Student: The target is acyl carrier protein from Aliivibrio fischeri: MLNIDVVIDAMDAAGISLDSDVTLKENQDIIFEDLGLDSLDLFNLFLELENLTDRAVPDEEVDNFKTISDILTKY

The starting antibody Fv, with each chain numbered sequentially, is: VH: QVQLVQSGAEVKKPGASVKVSCKASGYTFTDSPIHWVRQAPGQGLEWMGWIKPKKDETNYAQKFQGRVTMTRDTSISTAYMELSRLRSDDTAVYYCARNNGESIFSSAYALLYWGQGTLVTVSS VL: DIQMTQSPSSLSASVGDRVTITCRASQSINSYLNWYQQKPGKAPKLLIYAASSLESGVPSRFSGSGSGTDFTLTISSLQPEDFATYYCQQFRQLPLTFGQGTKVEIK

This is the structural model for those sequences.
Amino acid sequence: MLNIDVVIDAMDAAGISLDSDVTLKENQDIIFEDLGLDSLDLFNLFLELENLTDRAVPDEEVDNFKTISDILTKY
Amino acid sequence: QVQLVQSGAEVKKPGASVKVSCKASGYTFTDSPIHWVRQAPGQGLEWMGWIKPKKDETNYAQKFQGRVTMTRDTSISTAYMELSRLRSDDTAVYYCARNNGESIFSSAYALLYWGQGTLVTVSS
Amino acid sequence: DIQMTQSPSSLSASVGDRVTITCRASQSINSYLNWYQQKPGKAPKLLIYAASSLESGVPSRFSGSGSGTDFTLTISSLQPEDFATYYCQQFRQLPLTFGQGTKVEIK
């Protein structure tokens, strides 16, 4: 089961650099686009999550995961 | 109607640098990475890296680290690839390319749109 | 780096033939593989993404299959416009790497 610290570590491993590190725990409902992630960032993030969980996200399910909260509750 | 139009062919001597441009149109330039891929005559394709135009972020293949610089000018929707300390085995056609740019997850690194290519010849 | 090895390096075929090209990864890439077609003097054209998904506008005679390390591009009935060089490309990790290409020529 993923928790917020694991997801933050996965974002870092995916090479996703955000301007504010402390705000992620407080902003789990902000959509990734508004955090500045593009489609490449998202693919790299989900690749890291696949490495951790052995679960790939099919294309038809990608829209279920627009926020960190979506990952924590639906992954 | 996404288009990537590249600068013209170049002839360079060993030790020089070359800067290839790639002008994008038909989409919001800052929304998608631009990849650079080269192909030596009669050879296969070799990925060099990408640039994300929005924040000027880059990722270079280790083979080119230290010799390649990818930049962009968002005011004219143009990406640039500069390769320095040229040697004869850098002779190639250099392509810029872009994925489809949308939220199709499994196509993130599928290069759908390509420039026409720029031949760079390095000879003494 | 993940190395991609294509087989064969070249082949000769006639219009109407079934053509099969294989691509092998040096380690598992799951289904993170794309196929491209390239004609002389032209940029590559995306045919298949994610091993088996047909790109919009690509004829249905092209299909892809495989996962893990072994992948296949199949042209069910070769047409005159299909004489080209074909490349696989993995995107499991950076750097992106391509196979060396398979040239399909007129017999």

Tutor: All structures and binding outcomes here are computed predictions, not measurements.

Student: The first trial is HC F105P. Suppose I claim it binds better than the starting design. Do you agree?

Tutor: I disagree; predicted binding is about equal. HC Phe105, in CDR-H3, packs against target Leu42, Phe43, Phe46 and Val62 and makes a backbone hydrogen bond to target Asp59. Proline loses that bond and touches target Phe43, Asp59 and Val62. Elsewhere, HC Ser103 gains contact with target Ser39, while LC Arg92 leaves target Leu47. Gains may offset losses. The starting design remains our template, the best so far.

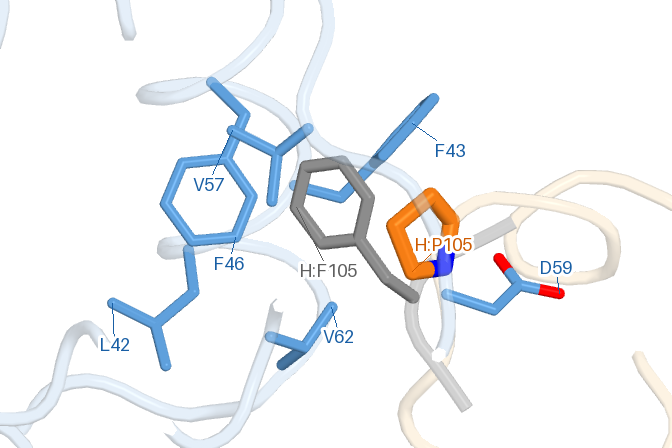
HC F105P near target Leu42, Phe43, Phe46, Asp59 and Val62, with the old side chain gray, the new one orange and target residues blue. In every panel, a dashed line is a polar contact in that particular model; the discussion ignores those that don't recur across predictions.

Student: In which direction does HC P33E/S103G push binding?

Tutor: Upward, the prediction says. In CDR-H1, HC Glu33 packs on target Leu40 as the proline did. In CDR-H3, HC Ser103 grazed target Val62, and the glycine grazes target Ser39 instead. Meanwhile HC Lys55 gains a salt bridge to target Asp19. That pairing may help, but neither mutation can be credited alone. Both go into the template.

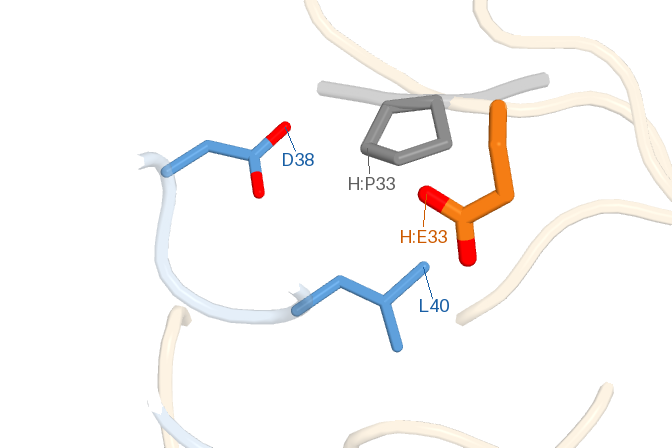
HC P33E beside target Asp38 and Leu40.

Student: Does HC E57N/I104L make the association less stable?

Tutor: No, it is predicted to become more stable. HC Glu57, in CDR-H2, just brushes target Ser17, and asparagine brushes both that residue and target Gly15. At HC 104, leucine rests on target Asp59 as isoleucine did. Such similar contacts explain little, though shedding a negative charge may suit this acidic target. We carry both mutations forward.

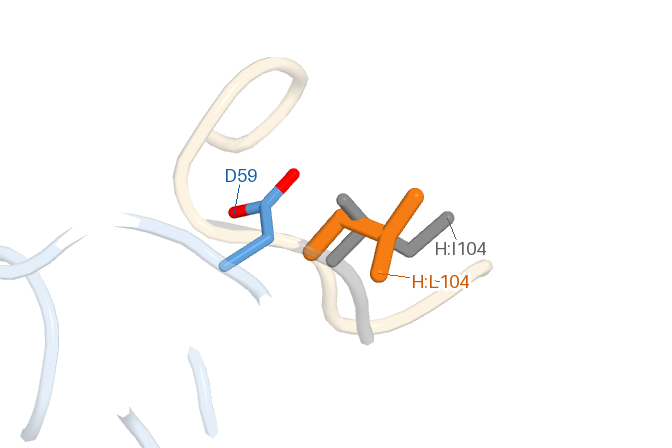
HC I104L beside target Asp59.

Student: Is the LC R92N variant a weaker or stronger partner?

Tutor: Far weaker, as modelled. In the template, LC Arg92 of CDR-L3 lies against target Glu50 and hydrogen-bonds to target Asn51. The shorter asparagine does neither and only skims target Leu47. HC Lys55 also loses a hydrogen bond to the backbone of target Gly36. Arginine's reach and positive charge probably both suit this spot, and it stays.

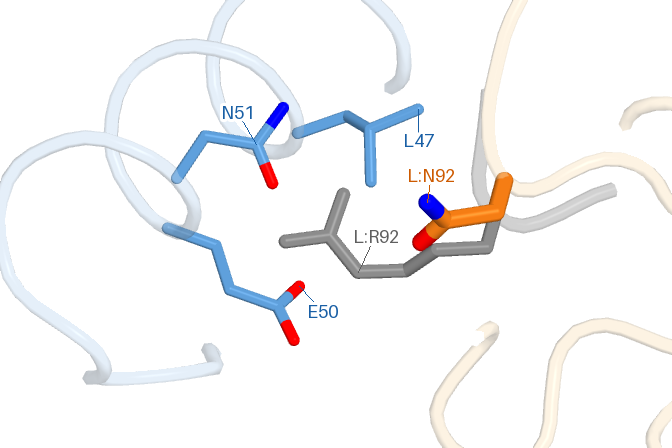
LC R92N near target Leu47, Glu50 and Asn51.

Student: How does HC F105L affect the thermodynamic favourability of binding?

Tutor: The computed favourability goes down, so we keep phenylalanine. Leucine retains its hydrophobic partners and the backbone bond to target Asp59, and adds target Val57, although the HC Lys55 bond to target Gly36 disappears. The contacts don't readily explain the drop. Since proline was tolerated in an earlier template, we can't simply say this site demands an aromatic ring.

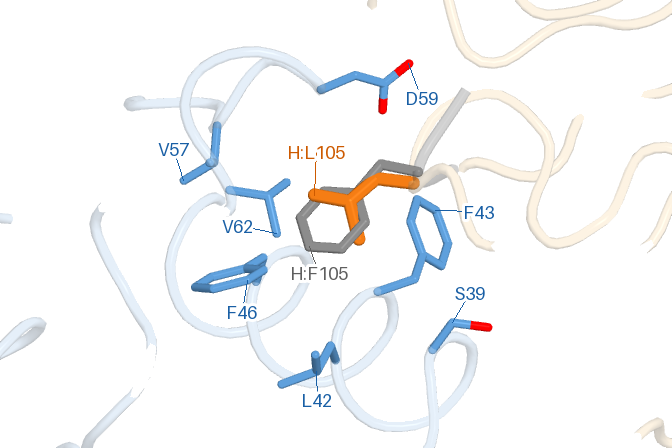
HC F105L among target Leu42, Phe43, Phe46, Val57, Asp59 and Val62.

Student: Good or bad for binding: HC E33W/Y109R?

Tutor: Very bad, by prediction. In the template, HC Glu33 touches target Leu40, while HC Tyr109 of CDR-H3 packs on target Leu40, Phe43 and Asn44 and hydrogen-bonds to that asparagine. The variant has no reliable pose, so its contacts can't be read. Tryptophan may crowd its site, or arginine may replace the ring poorly on a greasy surface. Neither is kept.

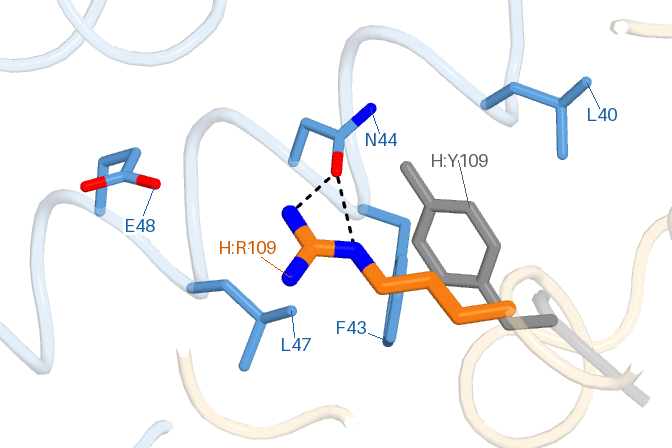
HC Y109R near target Leu40, Phe43, Asn44, Leu47 and Glu48.

Student: I claim that HC D56N/Y109G improves on the template. Agree or disagree?

Tutor: Disagree; it is predicted to bind far worse, and again no trustworthy pose emerges. HC Asp56 has no consistent target contact to lose, whereas glycine at HC 109 removes both the ring and its hydrogen-bonding hydroxyl. I suspect the missing tyrosine, though both trials that replace it include a second mutation.

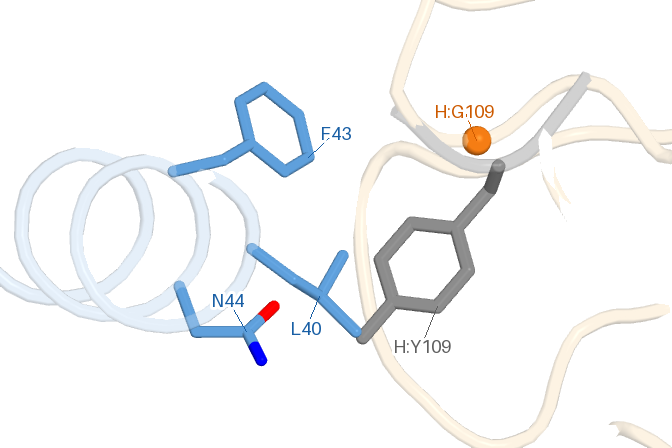
HC Y109G, laid onto the template's pose, near target Leu40, Phe43 and Asn44.

Student: Which way does HC N57T/G103E move binding?

Tutor: Nowhere much; the prediction stays put, and so does the template. HC Asn57 lightly touches target Gly15 and Ser17, and threonine brushes only the serine. At HC 103, glutamate packs on target Ser39, which glycine only grazed. These look like tolerant edge positions, unless the two effects cancel.

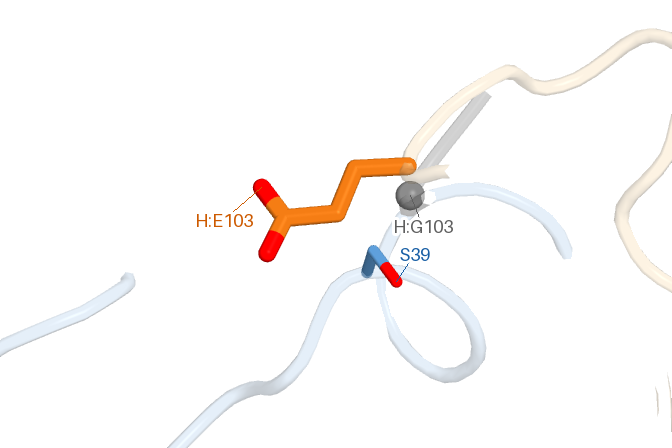
HC G103E beside target Ser39.

Student: Does HC A108F/LC F91R destabilize the complex?

Tutor: Yes, the modelled association becomes less stable. HC Ala108 and LC Phe91 both pack on target Phe43. The new HC Phe108 spreads across target Leu40, Phe43, Asn44 and Leu47, but LC Arg91 merely skims target Leu47. HC Phe105 trades target Leu42 and Val62 for Leu47, LC Arg92 gains packing on target Asn51, and HC Lys55 loses its bridge to target Asp19. Added bulk, the lost LC ring, or both may unsettle the fit. We keep neither mutation.

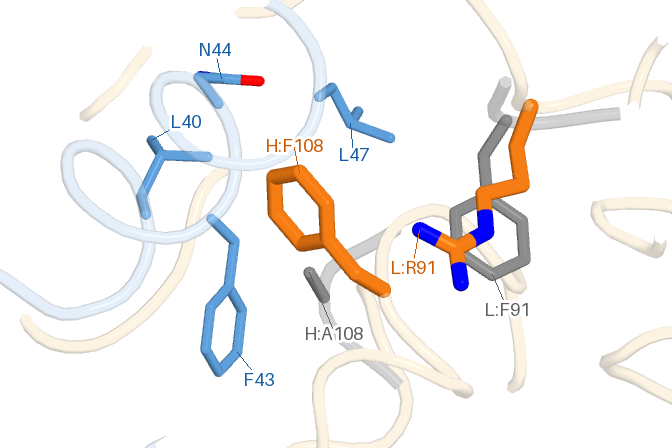
HC A108F/LC F91R near target Leu40, Phe43, Asn44 and Leu47.

Student: Does HC K52R make a weaker or stronger partner?

Tutor: A much weaker one, the predictions indicate. HC Lys52, in CDR-H2, forms salt bridges with target Asp38 and Asp41 and packs on target Leu40. Arginine keeps the bridges but loses the packing, and HC Lys55 switches from target Asp19 to Asp41. Charge alone is apparently insufficient; lysine's slimmer tip may fit better. Lysine stays.

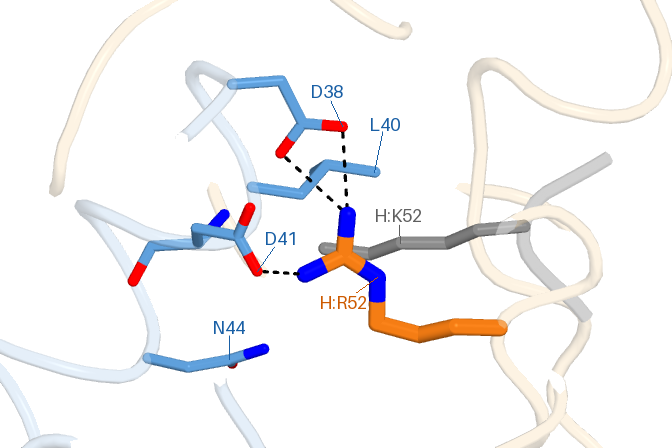
HC K52R near target Asp38, Leu40, Asp41 and Asn44.

Student: What happens to the favourability of binding with HC A108S?

Tutor: It is predicted to go up. Serine packs on target Phe43 just as alanine did, so the contacts don't account for the gain. It adds a hydroxyl while staying small, but no new hydrogen bond to the target appears. HC Ser108 joins the template.

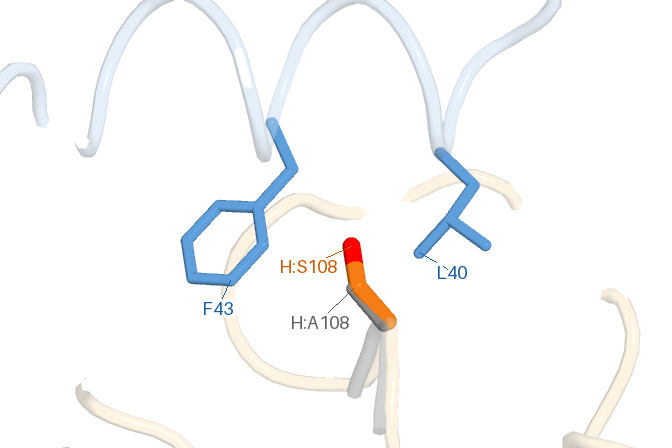
HC A108S near target Leu40 and Phe43.

Student: Is HC K52Y/LC Y32S good or bad for binding?

Tutor: Very bad in the prediction, with no dependable pose. Tyrosine at HC 52 cannot make lysine's salt bridges to target Asp38 and Asp41. LC Tyr32, in CDR-L1, packs on target Phe43, Leu47 and Glu50 and hydrogen-bonds to that glutamate, a span serine is too small to cover. Either loss could be responsible, and the template is unchanged.

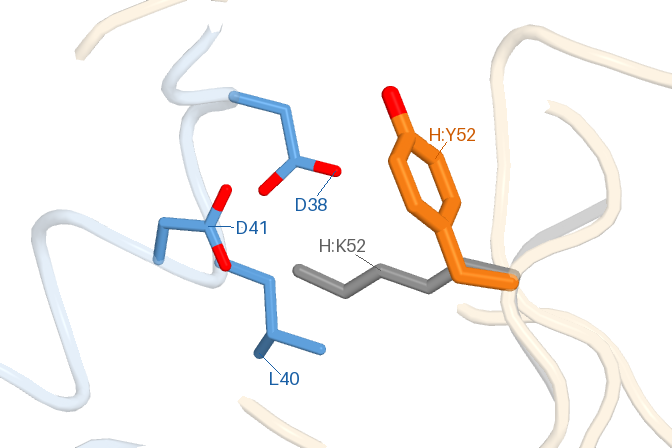
HC K52Y, laid onto the template's pose, near target Asp38, Leu40 and Asp41.

Student: My next claim is that HC K52S is a better binder than the template. Do you agree?

Tutor: No, it is expected to bind far worse. Serine only grazes target Asp38, giving up lysine's salt bridges and its packing on target Leu40. HC Lys55 picks up target Asp41 but loses its bond to the backbone of target Ser17, and HC Phe105 leaves target Val57. The nearby lysine apparently can't stand in for HC Lys52, which we keep.

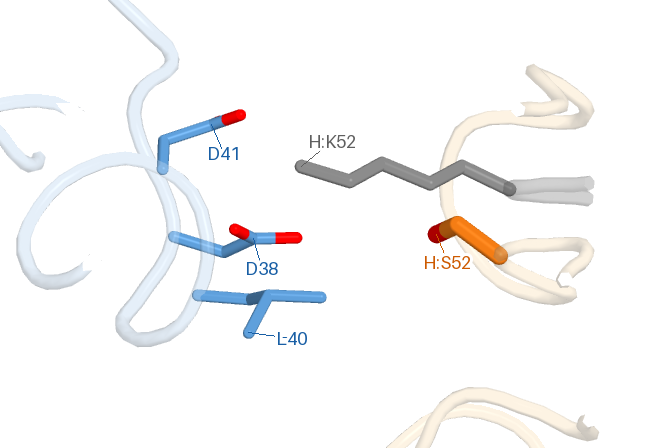
HC K52S near target Asp38, Leu40 and Asp41.

Student: Where does LC N30D push binding?

Tutor: Steeply downward, as computed. LC Asn30, in CDR-L1, hydrogen-bonds to target Glu50. The variant can't be placed with confidence, but chemistry suggests a reason. Aspartate is nearly the same size, yet swaps a hydrogen-bond donor for a negative charge facing another carboxylate. Asparagine stays.

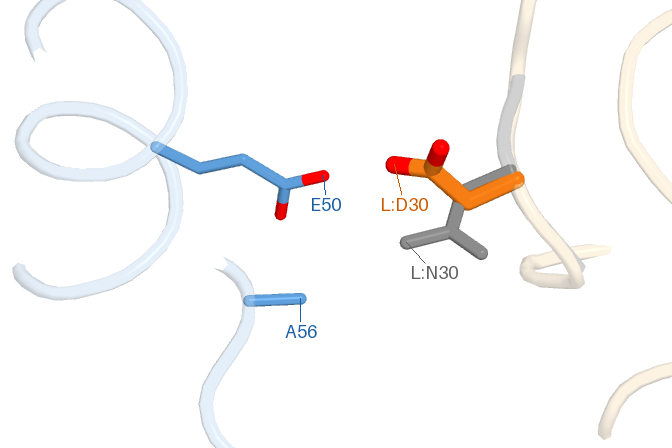
LC N30D, laid onto the template's pose, near target Glu50 and Ala56.

Student: Does the association lose stability with HC K52S/LC S31N?

Tutor: Yes, it is predicted to lose a great deal. LC 31 makes no lasting target contact as either residue, and HC Ser52 retains none of lysine's contacts. HC Lys55 again trades target Ser17 for Asp41, and HC Glu33 now sits near the like-charged target Asp38, suggesting that HC Lys52 also buffers those acids. K52S alone already causes a large predicted drop, and S31N doesn't rescue it. The template stands.

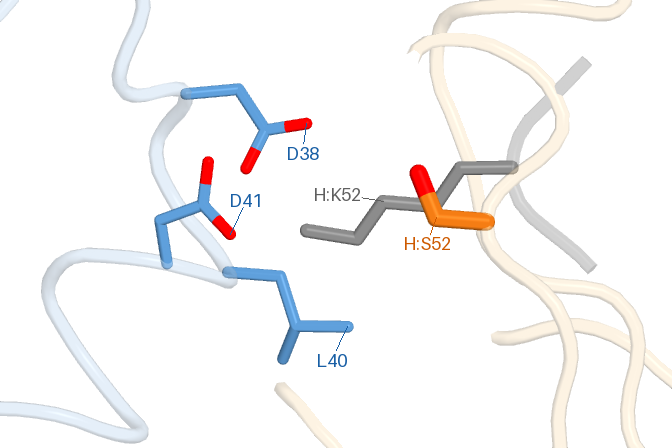
HC K52S, from the paired variant, near target Asp38, Leu40 and Asp41.

Student: Is LC R92E a weaker or stronger partner for the target?

Tutor: Much weaker, it appears from the prediction, which yields no convincing pose. LC Arg92 hydrogen-bonds to target Asn51, close to target Glu50. Glutamate is shorter, can't donate that bond and may be repelled. Neutral asparagine also fared badly, so losing arginine probably matters in itself. We retain it.

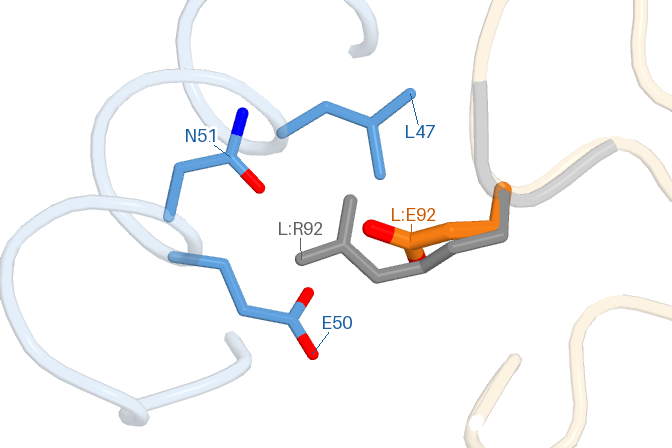
LC R92E, laid onto the template's pose, near target Leu47, Glu50 and Asn51.

Student: How is the favourability of binding affected by HC K52N/LC Y32L?

Tutor: It falls sharply in the prediction, and the pose is too uncertain to interpret. Asparagine lacks the charge that pairs HC 52 with target Asp38 and Asp41. Leucine at LC 32 is hydrophobic, but has no hydroxyl to offer target Glu50. LC Tyr32 only ever changes alongside HC Lys52, so its own contribution remains unresolved. Neither mutation is adopted.

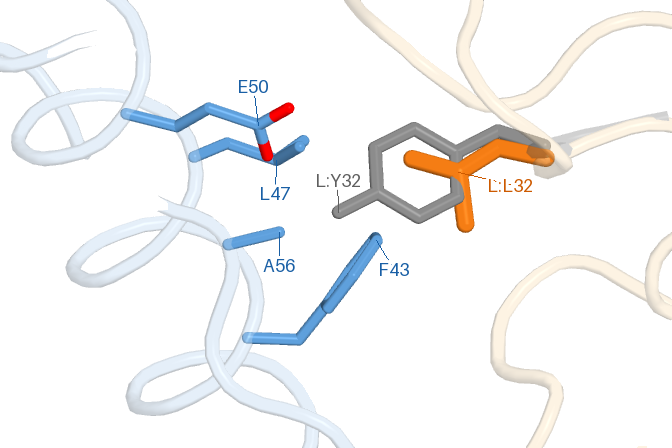
LC Y32L, laid onto the template's pose, near target Phe43, Leu47, Glu50 and Ala56.

Student: Which design is best overall?

Tutor: The one carrying HC P33E/E57N/S103G/I104L/A108S, with the LC unchanged. It is predicted to bind far better than the start, with moderate confidence in the interface. Its sequence is: VH: QVQLVQSGAEVKKPGASVKVSCKASGYTFTDSEIHWVRQAPGQGLEWMGWIKPKKDNTNYAQKFQGRVTMTRDTSISTAYMELSRLRSDDTAVYYCARNNGEGLFSSSYALLYWGQGTLVTVSS VL: DIQMTQSPSSLSASVGDRVTITCRASQSINSYLNWYQQKPGKAPKLLIYAASSLESGVPSRFSGSGSGTDFTLTISSLQPEDFATYYCQQFRQLPLTFGQGTKVEIK

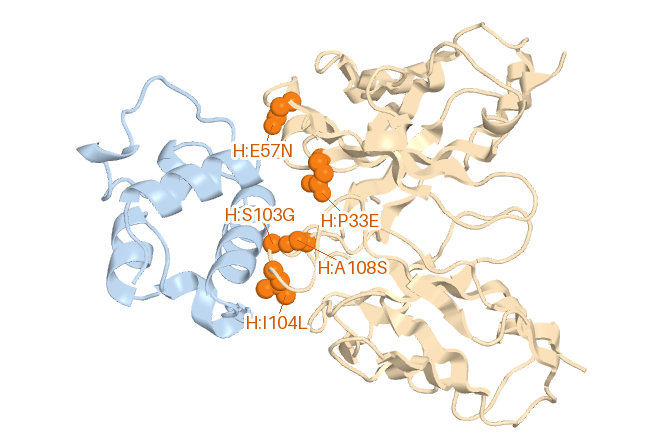
The whole final complex, with the target pale blue, the binder pale orange and side chains that differ from the start as orange spheres.

Student: So what does this target want from a binder?

Tutor: The predictions favor covering the hydrophobic helical surface around target Phe43 and complementing the acids at its edges. HC Phe105, HC Tyr109, LC Tyr32 and LC Phe91 supply the rings, with the tyrosines also bonding to target Asn44 and Glu50, though only HC Phe105 is varied alone. A small serine suits HC 108, and HC Ser106 hydrogen-bonds to target Asp59.

At the edges, they favor lysine specifically at HC 52 for target Asp38 and Asp41, a neutral donor at LC 30 for target Glu50, and arginine at LC 92 for target Asn51. HC Lys55 adds a bridge to target Asp19, while HC 57 and 103 seem more permissive. They argue against acids at LC 30 or 92, against stripping away the aromatic rings, and against assuming that a similar side chain or extra contact will improve the fit.